Student: How does a small helical binder cover a surface where greasy side chains lie among acids and bases? That is the problem posed by this site on a DUF6894 domain-containing protein from Sphingomonadales.

The target sequence: MPRYYFNVCCDRFEATDVVGEYCRDRTAAHQEALRAARAIVRKQLSAEELPQRGWIEVEDERHRTILRVPLRSVAY

The starting 89-residue minibinder: SLLDDLKKVRAQVNEALKSKEKELRRVFKVLAPLVDEMMDMAKKGKTKKEFFDAIKKYEDLAERDFPGSLFTFDVFFYKLKKVIRHHHQ

Tutor: It has to bury nonpolar surface while leaving charges a partner or access to water. Every structure and binding outcome here is predicted, and none is measured. Each mutant is compared with the parent, the best design so far.

Student: Take L70R with Y78H. Binder Leu70 grazes target Gln44, while Tyr78 lies against the target's helical Ala36, Ala39 and Ile40.

Tutor: Predicted affinity increases, and this becomes the parent. Arg70 lies along target Gln44 and Leu45 and pairs with Glu49, while His78 keeps target Ala36 and Ile40. The new salt bridge plausibly helps, though either mutation could contribute.

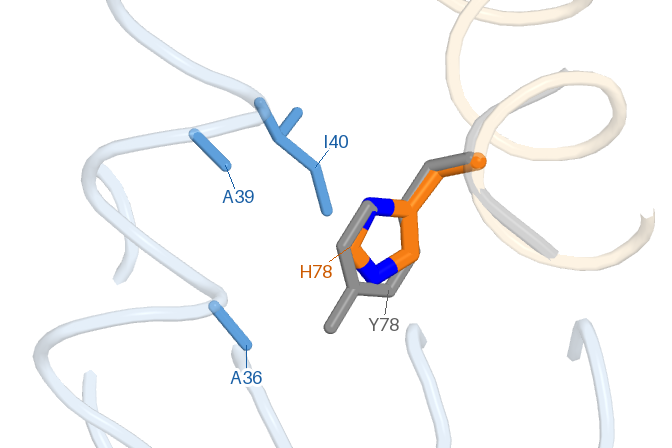
Y78H beside target Ala36, Ala39 and Ile40, with the old side chain gray, the new one orange and target residues blue. Throughout, dashed lines are the polar contacts of just the one model drawn; a bond that most other predictions lack is treated as absent in the text.

Student: What about K8W with F71I? Binder Lys8 touches target Val18, and Phe71 sits among target Phe13, Ile40, Gln44, Leu50, Pro51 and Leu71.

Tutor: Predicted binding is far weaker. No reliable bound arrangement emerges, so new contacts can't be described. Isoleucine may fill that largely hydrophobic pocket poorly, but the tryptophan could also be responsible.

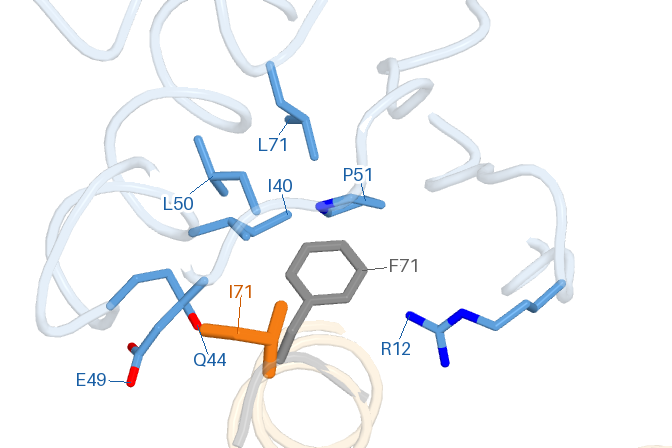
F71I, overlaid on the parent's pose, near target Ile40, Leu50, Pro51 and Leu71.

Student: And Q12T with E59W? Binder Gln12 brushes target Thr16 and Val18, and Glu59 forms a salt bridge with target Lys43.

Tutor: Computed binding goes down sharply. Neither new residue holds a lasting contact, and binder Arg70 loses target Glu49. Losing these charge pairs may explain it, although binder Asp74 gains one with target Lys43.

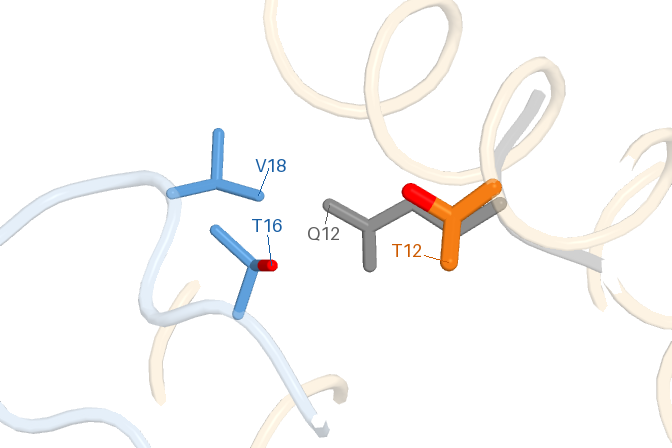
Q12T beside target Thr16 and Val18.

Student: Suppose we combine F71L and V75L. Binder Phe71 occupies its pocket, and Val75 rests on the target's strand residues Val8 and Phe13.

Tutor: That is predicted to be very damaging. Binder Leu71 reaches only target Cys10, while Leu75 spreads across target Val8, Cys9, Cys10, Phe13 and Ile40. The wider contact next door apparently cannot replace a filled pocket.

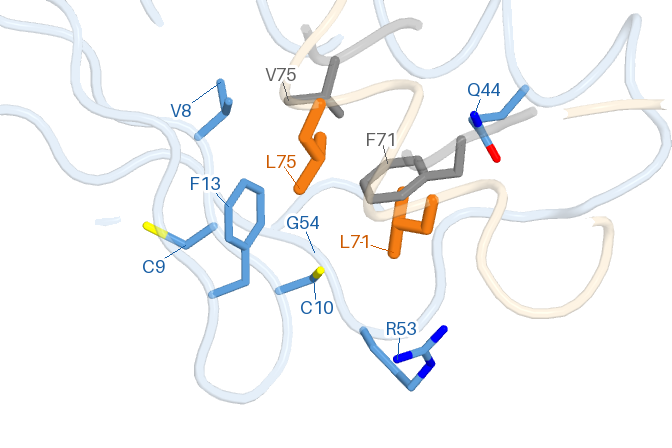
F71L and V75L with target Val8, Cys9, Cys10, Phe13 and Gln44.

Student: How do E21M and H86R fare? Binder Glu21 skims target Arg12, and His86 leans on target Val19.

Tutor: Predicted affinity decreases. Met21 meets target Arg12, and Arg86 leaves target Val19 for salt bridges with the target's Asp17 and Glu21. Binder Lys82 loses that Asp17, so the arginine may be competing for a partner already taken.

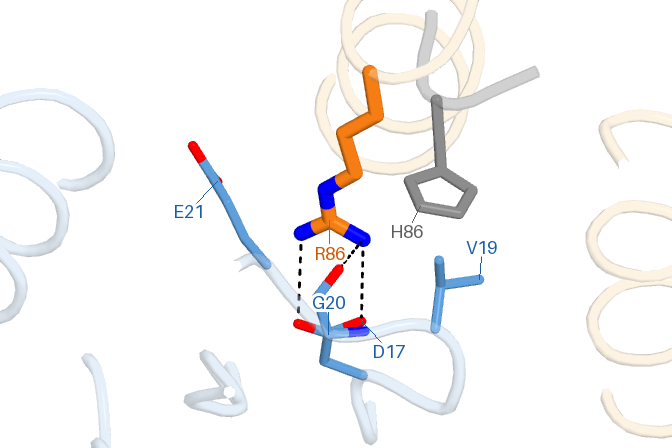
H86R with target Asp17, Val19, Gly20 and Glu21.

Student: Consider A16Q with K79M. Binder Ala16 has no consistent contact, and Lys79 hydrogen-bonds to the backbone of target Thr16.

Tutor: Predicted binding is stronger, and both mutations join the parent. Met79 settles against target Ala15, Gln16 grazes target Phe13, and binder Gln12 now bonds to the target's Thr16 backbone. The design may benefit from adding a nonpolar contact while that backbone keeps a partner.

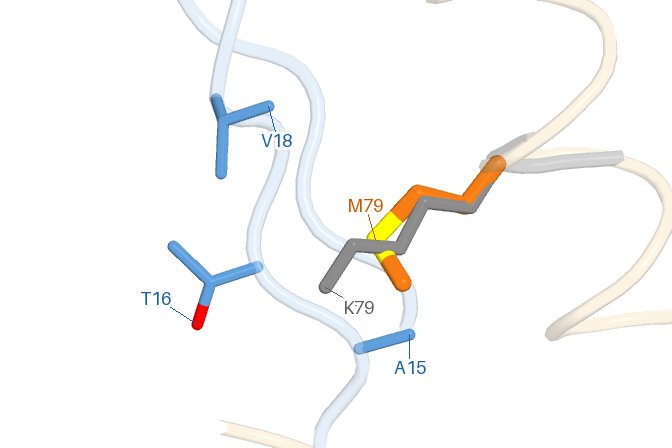
K79M near target Ala15, Thr16 and Val18.

Student: What of E23I with V75A? Binder Glu23 pairs with target Arg12, and Val75 covers target Val8 and Phe13.

Tutor: Computed binding goes down. Ile23 makes no lasting contact, while Ala75 keeps the valine's neighbours with less bulk. The lost salt bridge, looser packing or both could be the cost.

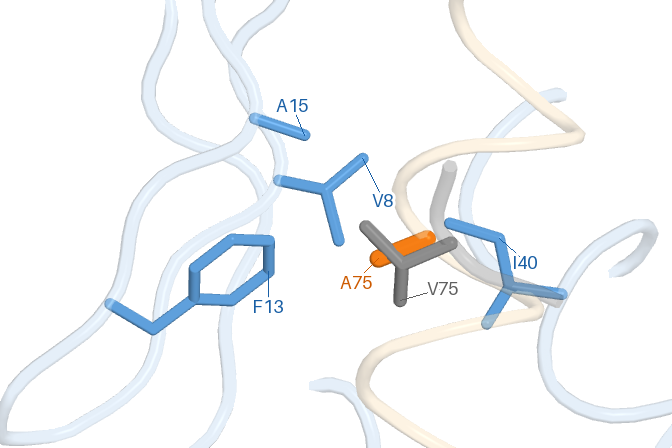
V75A among target Val8, Phe13, Ala15 and Ile40.

Student: And D74E with K82L? Binder Asp74 touches target Lys43 and hydrogen-bonds to Gln44. Binder Lys82 lies over target Val19 and bridges to the target's Asp17 and Glu21.

Tutor: The pair is predicted to be harmless but no gain, so the parent stays. Glu74 contacts target Ile40 and Lys43, and Leu82 just reaches target Val19. The lysine's salt bridges seem dispensable, unless Glu74 compensates.

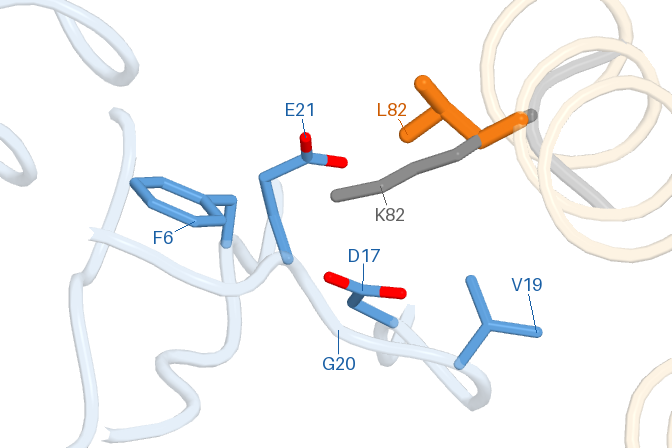
K82L beside target Asp17, Val19, Gly20 and Glu21.

Student: How about K8R with D74I? Binder Lys8 meets target Val18, and Asp74 meets target Lys43 and Gln44.

Tutor: Predicted affinity is about the same, and neither is kept. Arg8 adds a hydrogen bond to the backbone of target Val18, and Ile74 shifts to target Ile40 and Leu45. With both polar and greasy neighbours, position 74 seems to accept either chemistry.

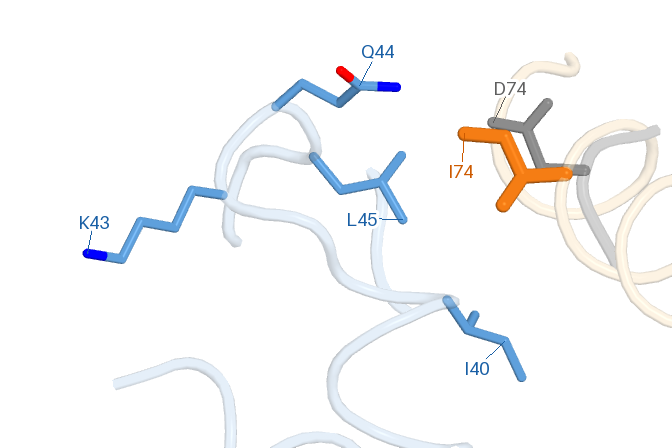
D74I with target Ile40, Lys43, Gln44 and Leu45.

Student: Then K8P with K82I? These binder lysines touch target Val18 and the target's Asp17, Val19 and Glu21, respectively.

Tutor: Predicted binding is much weaker. Pro8 still touches target Val18, and Ile82 only brushes target Val19. Leucine lost the same salt bridges in a tolerated mutant, so I suspect proline disturbs the first helix, though branched isoleucine may also fit badly.

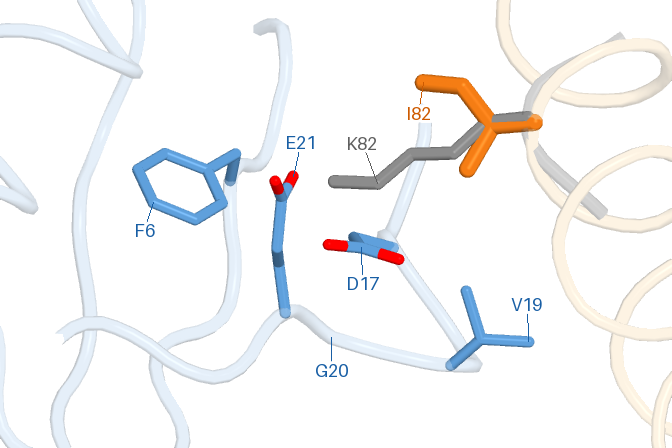
K82I beside target Asp17, Val19, Gly20 and Glu21.

Student: What happens with E21D and F71M? Binder Glu21 now pairs with target Arg12, and Phe71 is in its pocket.

Tutor: Computed binding drops steeply. The shorter Asp21 loses target Arg12, and Met71 retains only target Ile40 and Pro51. A flexible chain probably covers this pocket less well than a ring, and the lost charge pair may add to that.

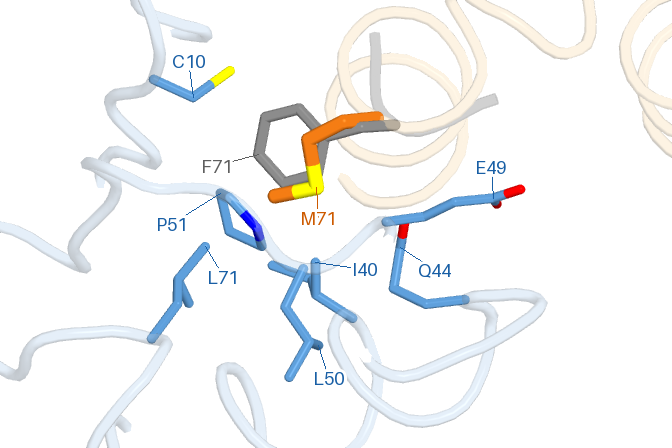
F71M among target Ile40, Gln44, Leu50, Pro51 and Leu71.

Student: Try R70L with H86Q. Binder Arg70 engages target Gln44, Leu45 and Glu49, and His86 rests on target Val19.

Tutor: Together they are predicted to be very harmful. Leu70 merely grazes target Gln44, while Gln86 leaves Val19 for the target's Gly20 backbone and Glu21. This fits a useful role for the arginine without isolating it.

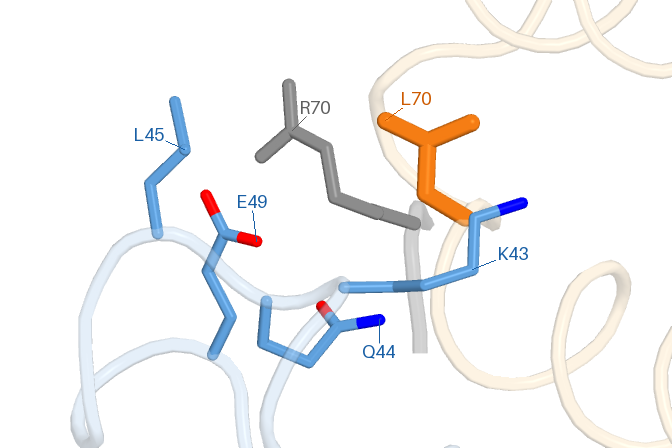
R70L near target Lys43, Gln44, Leu45 and Glu49.

Student: And L24Y with H86N? Binder Leu24 lies against target Arg12 and Phe13, and His86 against target Val19.

Tutor: Predicted affinity decreases greatly. Tyr24 keeps target Phe13 and bonds to the backbone of target Glu14, while Asn86 moves to target Glu21. Binder Asp5, Gln12 and Glu21 lose contacts too, suggesting a shifted fit that the new hydrogen bond doesn't repay.

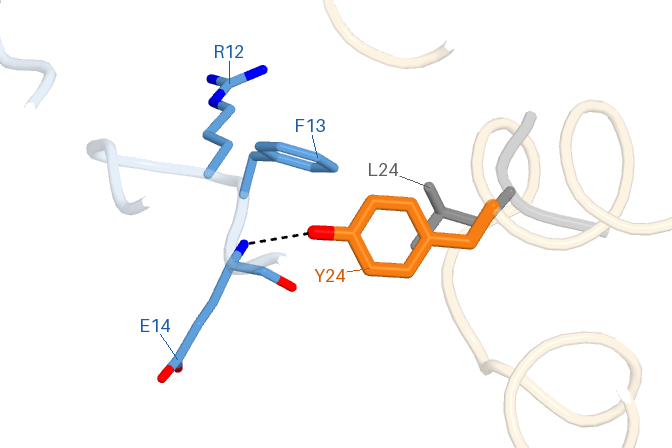
L24Y, with the parent overlaid on the mutant's pose, beside target Arg12, Phe13 and Glu14.

Student: What about E23Y with K82E? Binder Glu23 pairs with target Arg12, and Lys82 with target Asp17 and Glu21.

Tutor: Predicted binding is weaker. Tyr23 hardly reaches target Arg12. Glu82 finds target Arg35 but sits near the target's Glu21 and Glu32, so repulsion may add to the loss of the salt bridge at position 23.

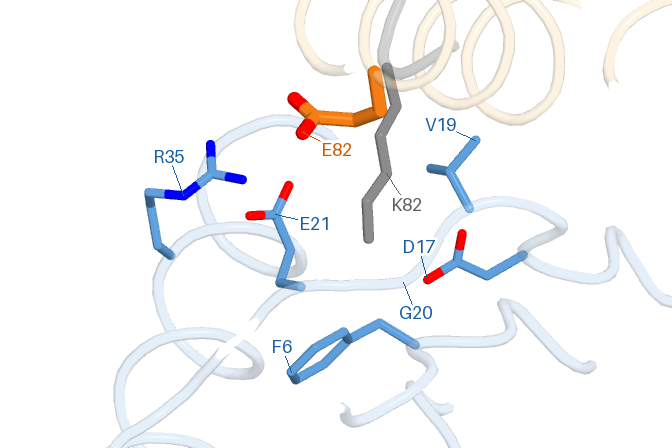
K82E with target Asp17, Val19, Glu21 and Arg35.

Student: How do E23R and F71Y do? Binder Glu23 has that same target Arg12 partner, and Phe71 has its pocket.

Tutor: Computed binding goes down a long way. Arg23 holds no steady contact. Tyr71 keeps target Leu50, Pro51 and Leu71 and gains Cys10, but loses Phe13, Ile40 and Gln44. Its hydroxyl may displace the ring, and target Arg12 may repel the new arginine.

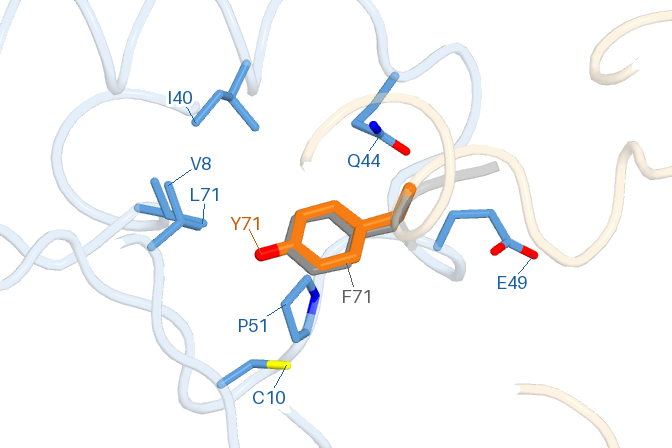
F71Y among target Cys10, Ile40, Gln44, Pro51 and Leu71.

Student: And D5W with R70E? Binder Asp5 touches target Val18 and Val19, and Arg70 bridges to target Glu49.

Tutor: The combination is predicted to be damaging. Trp5 keeps both valines and bonds to the backbone of target Val18, but Glu70 faces the like charge of target Glu49. That reversal is the likelier cause.

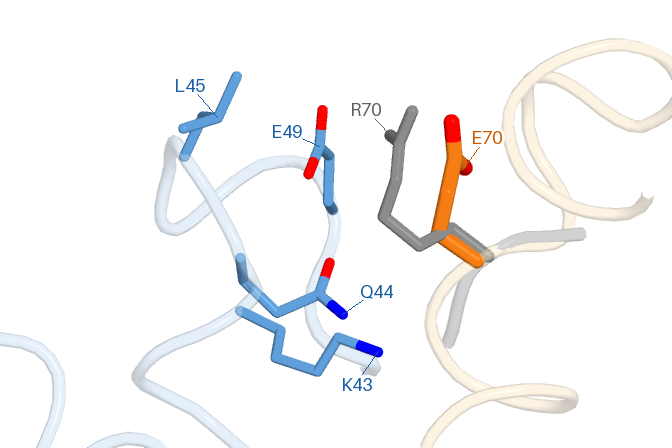
R70E near target Lys43, Gln44, Leu45 and Glu49.

Student: Which design comes out best overall?

Tutor: The one carrying A16Q, L70R, Y78H and K79M. Its predicted binding is far stronger than the starting design's, and its interface is confidently modelled.

Its sequence: SLLDDLKKVRAQVNEQLKSKEKELRRVFKVLAPLVDEMMDMAKKGKTKKEFFDAIKKYEDLAERDFPGSRFTFDVFFHMLKKVIRHHHQ

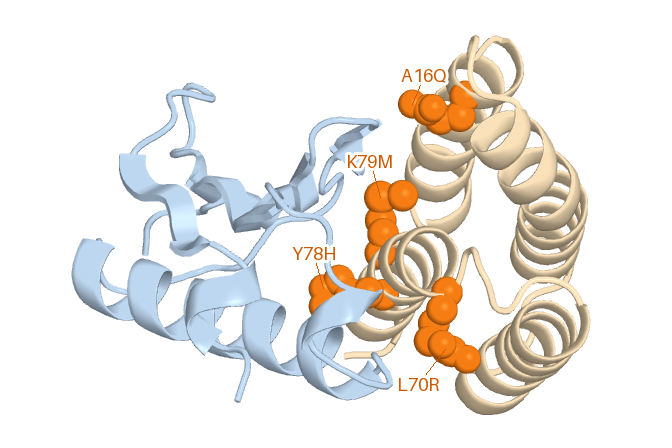
The whole final complex, with the target pale blue, the binder pale orange and side chains that differ from the start as orange spheres.

Student: So what does this target want from a binder?

Tutor: The mutations come in pairs, so single-residue lessons are inferences. The predictions favor a fourth helix with a nonpolar face: Phe71 in the pocket around target Ile40, Leu50 and Pro51, Val75 on target Val8 and Phe13, and Met79 on target Ala15. Histidines suit position 78, by target Ala36, and position 86, on target Val19.

Around that face they favor complementary charges: Arg70 for target Glu49, Glu59 for target Lys43, and binder Glu21 and Glu23 for target Arg12. Position 74 looks permissive, and Lys82 can give way to leucine, at least alongside Glu74.

They disfavor proline in the first helix and acids at binder positions 70 and 82, where target acids lie close. Avoid replacing binder Phe71 or His86 as well: every mutant that does so has weaker predicted binding, even when it gains hydrogen bonds or salt bridges.